An exposed β-strand poses a double problem for a binder: its backbone calls for hydrogen-bond partners, while the side chains around it call for a matching surface. On the NHR domain of the mouse E3 ubiquitin-protein ligase NEURL1, those side chains mixed hydrophobic groups with charges that would be costly to bury unpaired. Nothing was tested at the bench; all structures and effects on binding were computed predictions.

Target sequence: GDLRFHALRAGAHVRILDEQTVARLEHGRDERALVFTSRPVRVAETIFIKVTRSGGGRAGALSFGVTTCDPGTLRPADLPFSPEALVDRKEFWAVCRVPGPLHSGDILGLVVNADGELHLSHNGAAAGMQLCVDASQPLWMLFSLHGAITQVRILG

Starting minibinder, 69 residues: MFRYTIEEIKRRWEEIEEILKEELPEVVRRLLKKFDWLESKGVEIYIRPDGKAITIEVDENGIITITVR

The binder's second strand initially paired with the target backbone at W93 and V95, and its second helix lay across target M129, L131 and C132. Each step was compared with the reference, the best design up to that point.

## Step 1: Position 30

The substitution R to I at position 30, in the second helix, ranked far lower. Arginine had formed a salt bridge with target E117, hydrogen-bonded to the D115 backbone and rested against C132. Isoleucine offered neither charge nor a side-chain donor, which probably explained why no reliable binding geometry emerged.

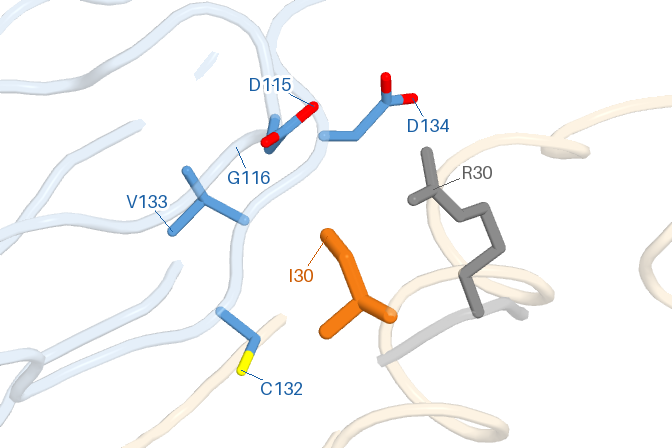
R to I at binder position 30, with the old binder overlaid on the new pose, the old side chain gray, the new one orange, and target D115, G116, C132, V133 and D134 blue. Dashes in these pictures mark polar contacts in a single prediction; the text counts only contacts that most of the models share.

## Step 2: Position 46

Y to L at position 46, in the second strand, was strongly disfavored by the calculation. Tyrosine had lain against target P83 and E84 while its backbone paired with V95. The leucine variant could not be placed with confidence, suggesting that the broad ring helped seat the strand.

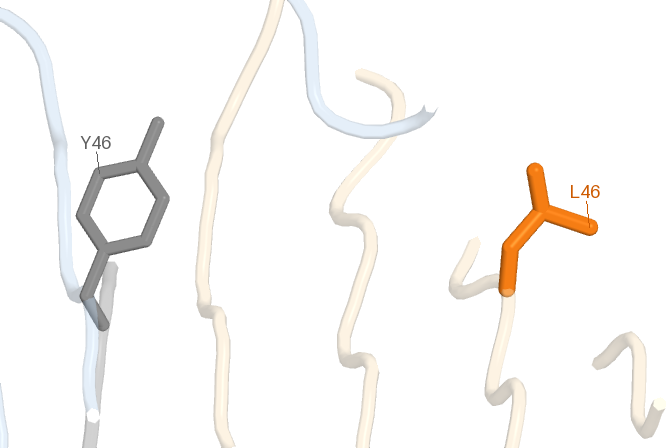
Y to L at binder position 46, with the old binder overlaid on the new pose.

## Step 3: Position 37

With W to F at loop position 37, the design ranked worse. Tryptophan had touched target Q130 and hydrogen-bonded to its backbone. Phenylalanine kept an aromatic ring but lacked a donor, a possible reason why the binder's placement became uncertain.

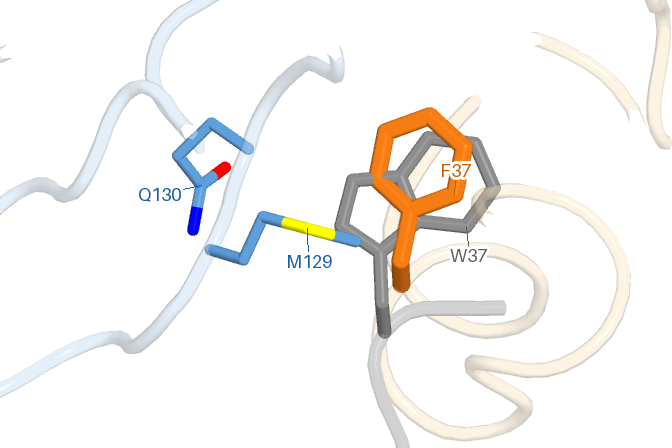
W to F at binder position 37, beside target M129 and Q130.

## Step 4: Position 49

P to A at position 49, in the second strand, ranked higher and became the reference. Both residues contacted target F92. Elsewhere, binder E44 gained a salt bridge to target R97 and binder R48 met target W93, while binder W37 and K41 lost hydrogen bonds to target Q130 and binder V43 left R97. Removing proline's constraint may have let the strand settle differently.

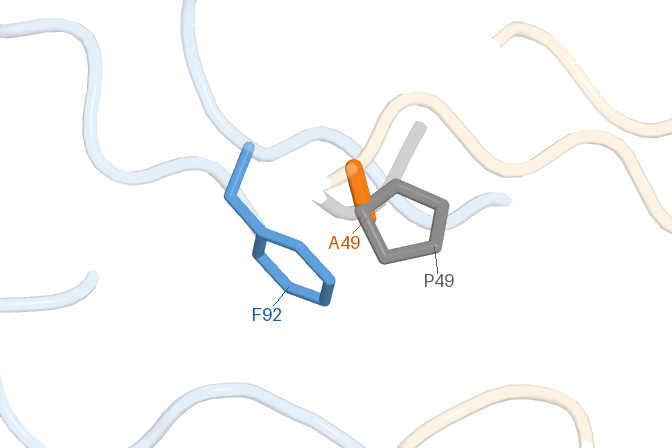
P to A at binder position 49, beside target F92.

## Step 5: Position 42

G to M at loop position 42 left the ranking essentially unchanged and was not kept. Neither residue held a steady target contact. Hydrogen bonds gained by binder W37, K41 and R69 may have offset the loss of the salt bridge to target R97.

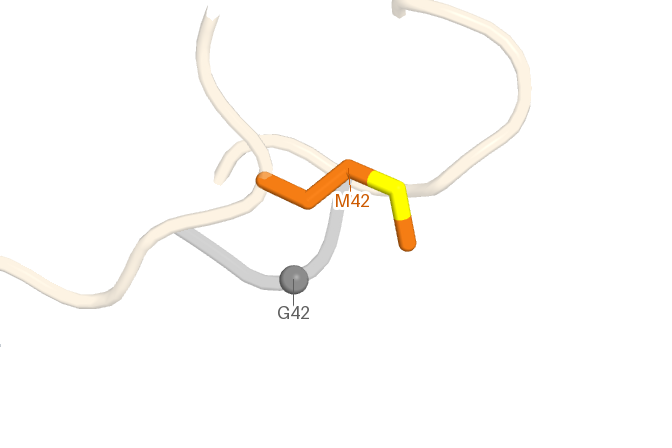
G to M at binder position 42.

## Step 6: Position 30

R to F at position 30 was predicted to diminish binding sharply. In the reference, arginine hydrogen-bonded to the target backbone at D115 and G116 and touched C132. Phenylalanine, like isoleucine, gave no dependable complex, implying that hydrophobic bulk could not replace those polar interactions.

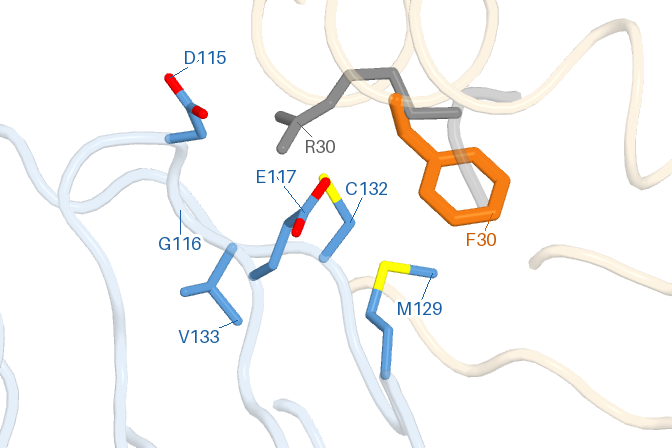
R to F at binder position 30, with target D115, G116, E117, M129, C132 and V133.

## Step 7: Positions 34 and 46

Together, K to Y at position 34 and Y to R at position 46 ranked far worse. The helix lysine had paired with target E117 and lain against M129; the strand tyrosine had contacted target P83 and hydrogen-bonded to E84. No convincing arrangement remained, and the penalty could not be divided between the substitutions.

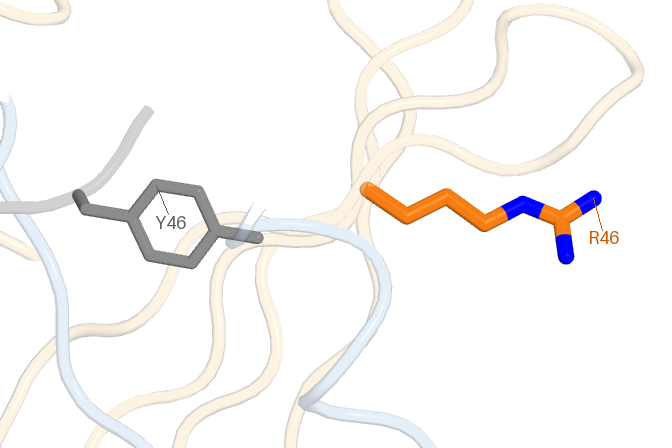
Y to R at binder position 46, with the old binder overlaid on the new pose.

## Step 8: Position 34

The calculation strongly disfavored K to L at position 34. Leucine could in principle have covered target M129, but it could not reproduce the salt bridge to E117. The binding mode became unresolved, suggesting that lysine's charged tip mattered as well as its hydrocarbon stem.

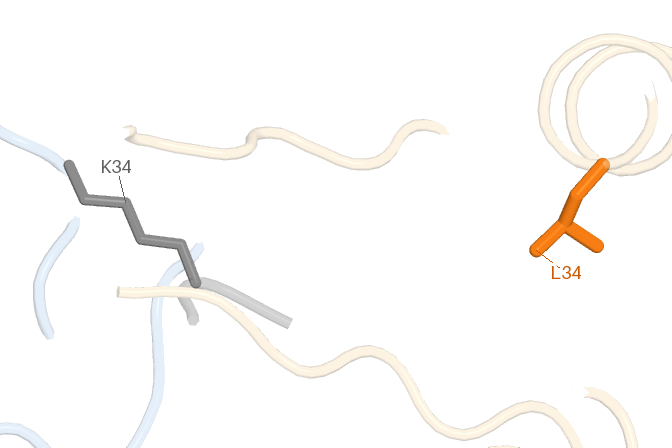
K to L at binder position 34, with the old binder overlaid on the new pose.

## Step 9: Position 37

W to Y at position 37 ranked level with the reference, so tryptophan stayed. Tyrosine exchanged contact with target M129 for packing and a backbone hydrogen bond at Q130. Binder R69 gained a bond to target V87, but binder L31 lost its packing and K34 its salt bridge. Tyrosine's donor may explain why it was tolerated where phenylalanine, on an earlier reference, was not.

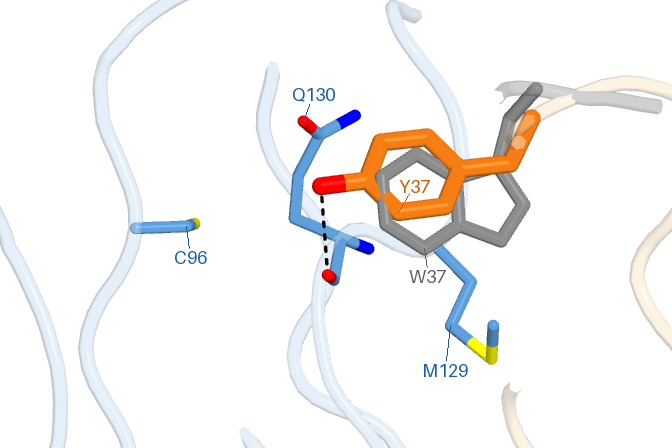
W to Y at binder position 37, with target C96, M129 and Q130.

## Step 10: Position 47

I to L at position 47, in the second strand, made no appreciable difference and was not adopted. Both isomers rested on target A94, which apparently accepted either branching pattern.

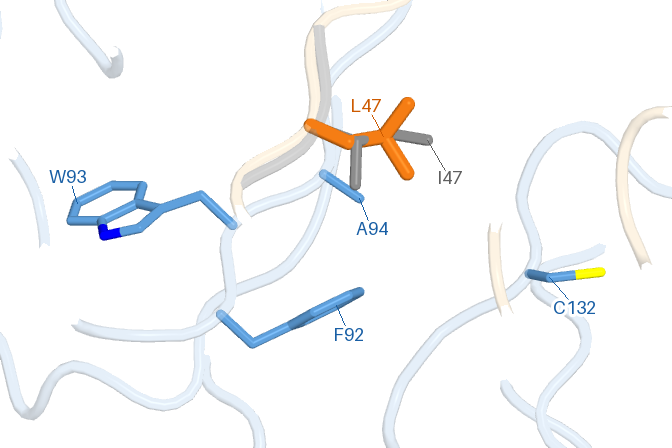
I to L at binder position 47, with target F92, W93, A94 and C132.

## Step 11: Positions 35, 38, 53 and 61

F to Q at position 35, L to E at position 38, A to P at position 53 and N to D at position 61 were jointly favored, and all were carried forward. Where phenylalanine had made no lasting contact, the loop glutamine lay against target M129 and hydrogen-bonded to the Q130 backbone. Binder P53, in the third strand, touched target V87 as alanine had, while loop positions 38 and 61 stayed off the interface. The new amide was a plausible contributor, but was not tested alone.

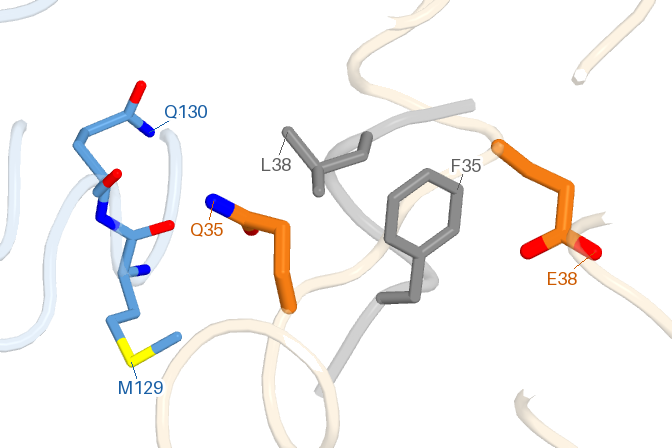
F to Q at binder position 35 and L to E at position 38, with target M129 and Q130.

## Step 12: Positions 46 and 53

Y to F at position 46 with P to A at position 53 ranked about the same, and the reference stood. Phenylalanine lost tyrosine's contacts with target E84, kept those with P83 and V95, and reached L86. Alanine lost touch with target V87. The tyrosine hydroxyl thus appeared dispensable in this combination.

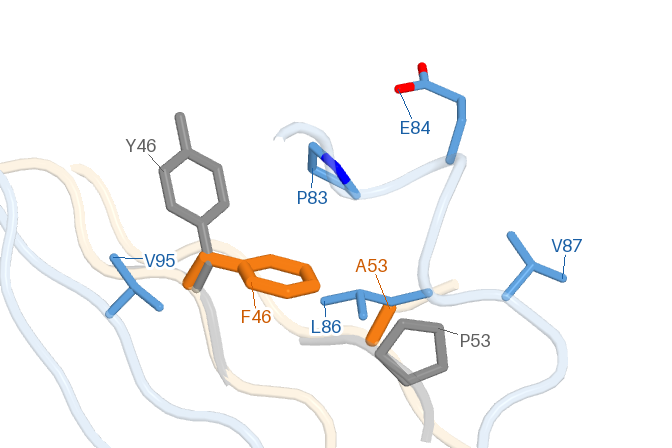
Y to F at binder position 46 and P to A at position 53, with target P83, E84, L86, V87 and V95.

## Step 13: Position 40

S to G at loop position 40 ranked slightly higher and was retained. Neither residue steadily engaged the target, so the contacts did not explain the small gain.

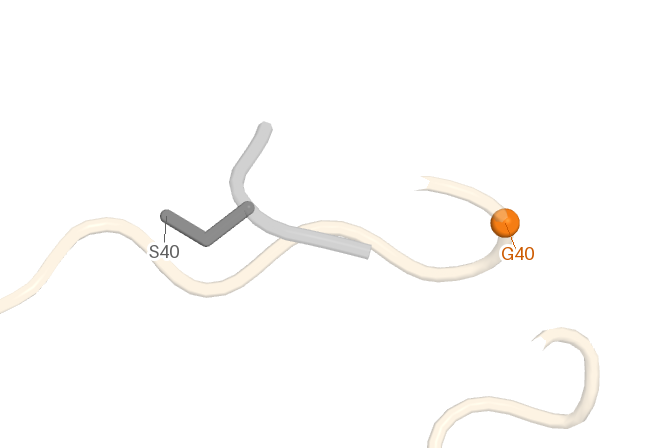
S to G at binder position 40, with the old binder overlaid on the new pose.

## Step 14: Positions 44 and 50

The loop substitutions E to P at position 44 and D to E at position 50 were neutral together and were set aside. Glutamate 44 had only grazed target V95, C96 and R97, and proline merely brushed the first two. Position 50 had no steady partner before or after.

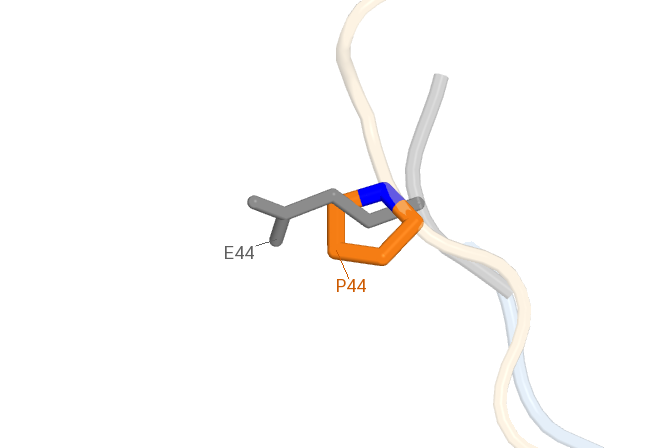
E to P at binder position 44.

## Step 15: Positions 44 and 58

E to P at position 44, paired with V to A at position 58, was predicted to boost binding, and both entered the reference. Proline now rested against target R97, binder G42 gained a backbone hydrogen bond with that residue, and binder R48 reached target D88. Position 58, in the third strand, remained outside the interface. The contrast with step 14 suggested that proline's effect depended on its companion, or that alanine helped indirectly.

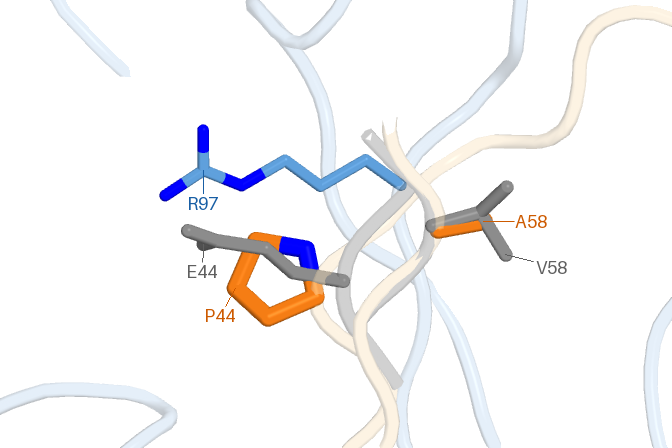
E to P at binder position 44 and V to A at position 58, with target R97.

## Step 16: Position 42

G to Q at position 42 ranked lower. Glutamine kept the backbone bond to target R97 and added packing against C96 and Q130. Among other shifts, binder R48 gained a salt bridge to target D88 but stopped packing against V87. These contacts did not explain the decline. Methionine had been tolerated earlier, so any preference for glycine may have arisen once the loop paired with R97.

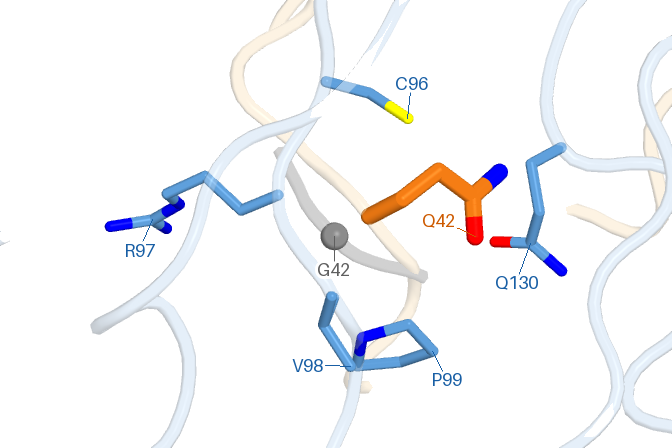
G to Q at binder position 42, with target C96, R97, V98, P99 and Q130.

## Step 17: Positions 35, 43, 44 and 46

Q to L at position 35, V to G at position 43, P to E at position 44 and Y to H at position 46 were disfavored as a set. Leucine kept contact with target M129 but could not hydrogen-bond to Q130, and glycine lost valine's faint contact with target R97. Glutamate sat near the like charge of target E84, while histidine kept the strand pairing but missed target V87. Binder G42 also lost its bond to R97. Any of these changes could have contributed.

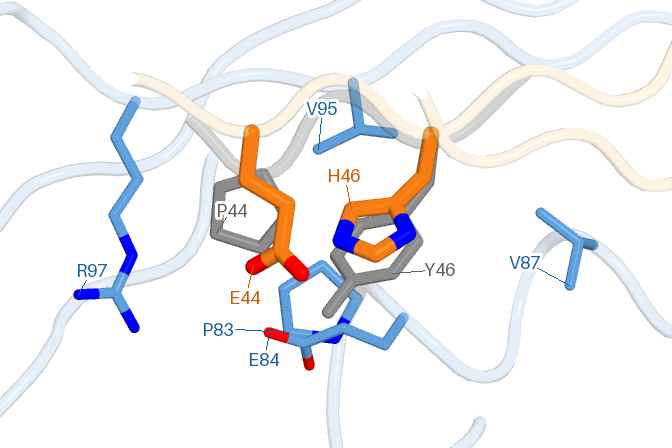
Y to H at binder position 46 and P to E at position 44, with target P83, E84, V87, V95 and R97.

## Step 18: Position 27

V to N at position 27, in the second helix, ranked far worse. Valine had nestled against target F92, C132 and V133, whereas asparagine only skimmed the first two. Binder R30 also lost its bond to target G116, and new contacts elsewhere did not compensate. A polar amide was probably ill suited to this hydrophobic patch.

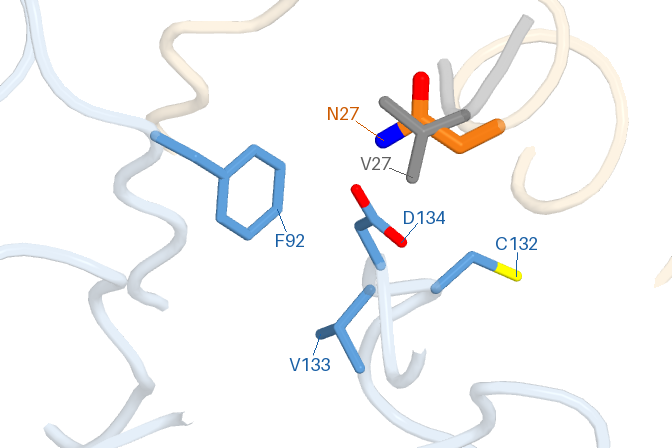
V to N at binder position 27, with target F92, C132, V133 and D134.

## The resulting design

The best design came from step 15 and ranked far higher than the start, with a confidently predicted interface. Its new residues were Q35, E38, G40, P44, A49, P53, A58 and D61.

Final sequence: MFRYTIEEIKRRWEEIEEILKEELPEVVRRLLKKQDWEEGKGVPIYIRADGKPITIEADEDGIITITVR

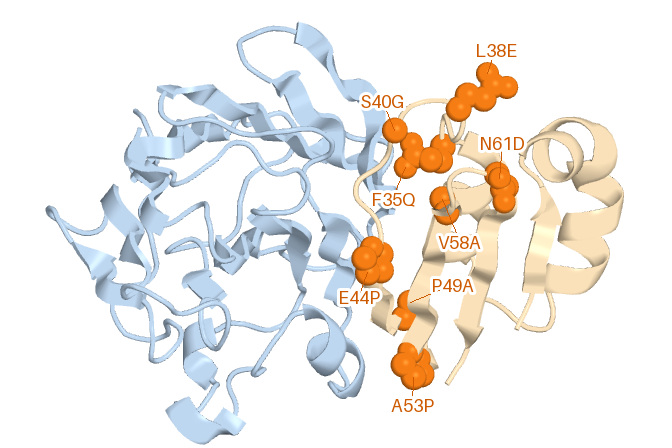
The final complex, with the target pale blue, the binder pale orange and side chains differing from the start as orange spheres.

The predictions favored a binder strand paired through Y46 and R48 with target V95 and W93, extended by a bond from binder G42 to target R97. Along that strand they favored tyrosine or phenylalanine at 46, isoleucine or leucine at 47 over target A94, and alanine rather than proline at 49 beside target F92. Binder Q35 and P44 added contacts, although each was favored only in combination.

On the binder helix, they favored a hydrophobic residue at 27 and long, positively charged side chains at 30 and 34, facing the target backbone near G116 and the carboxylate of E117. They argued against hydrophobic replacements at 30 or 34, a polar amide at 27, leucine at 46, phenylalanine at 37 and glutamine at 42.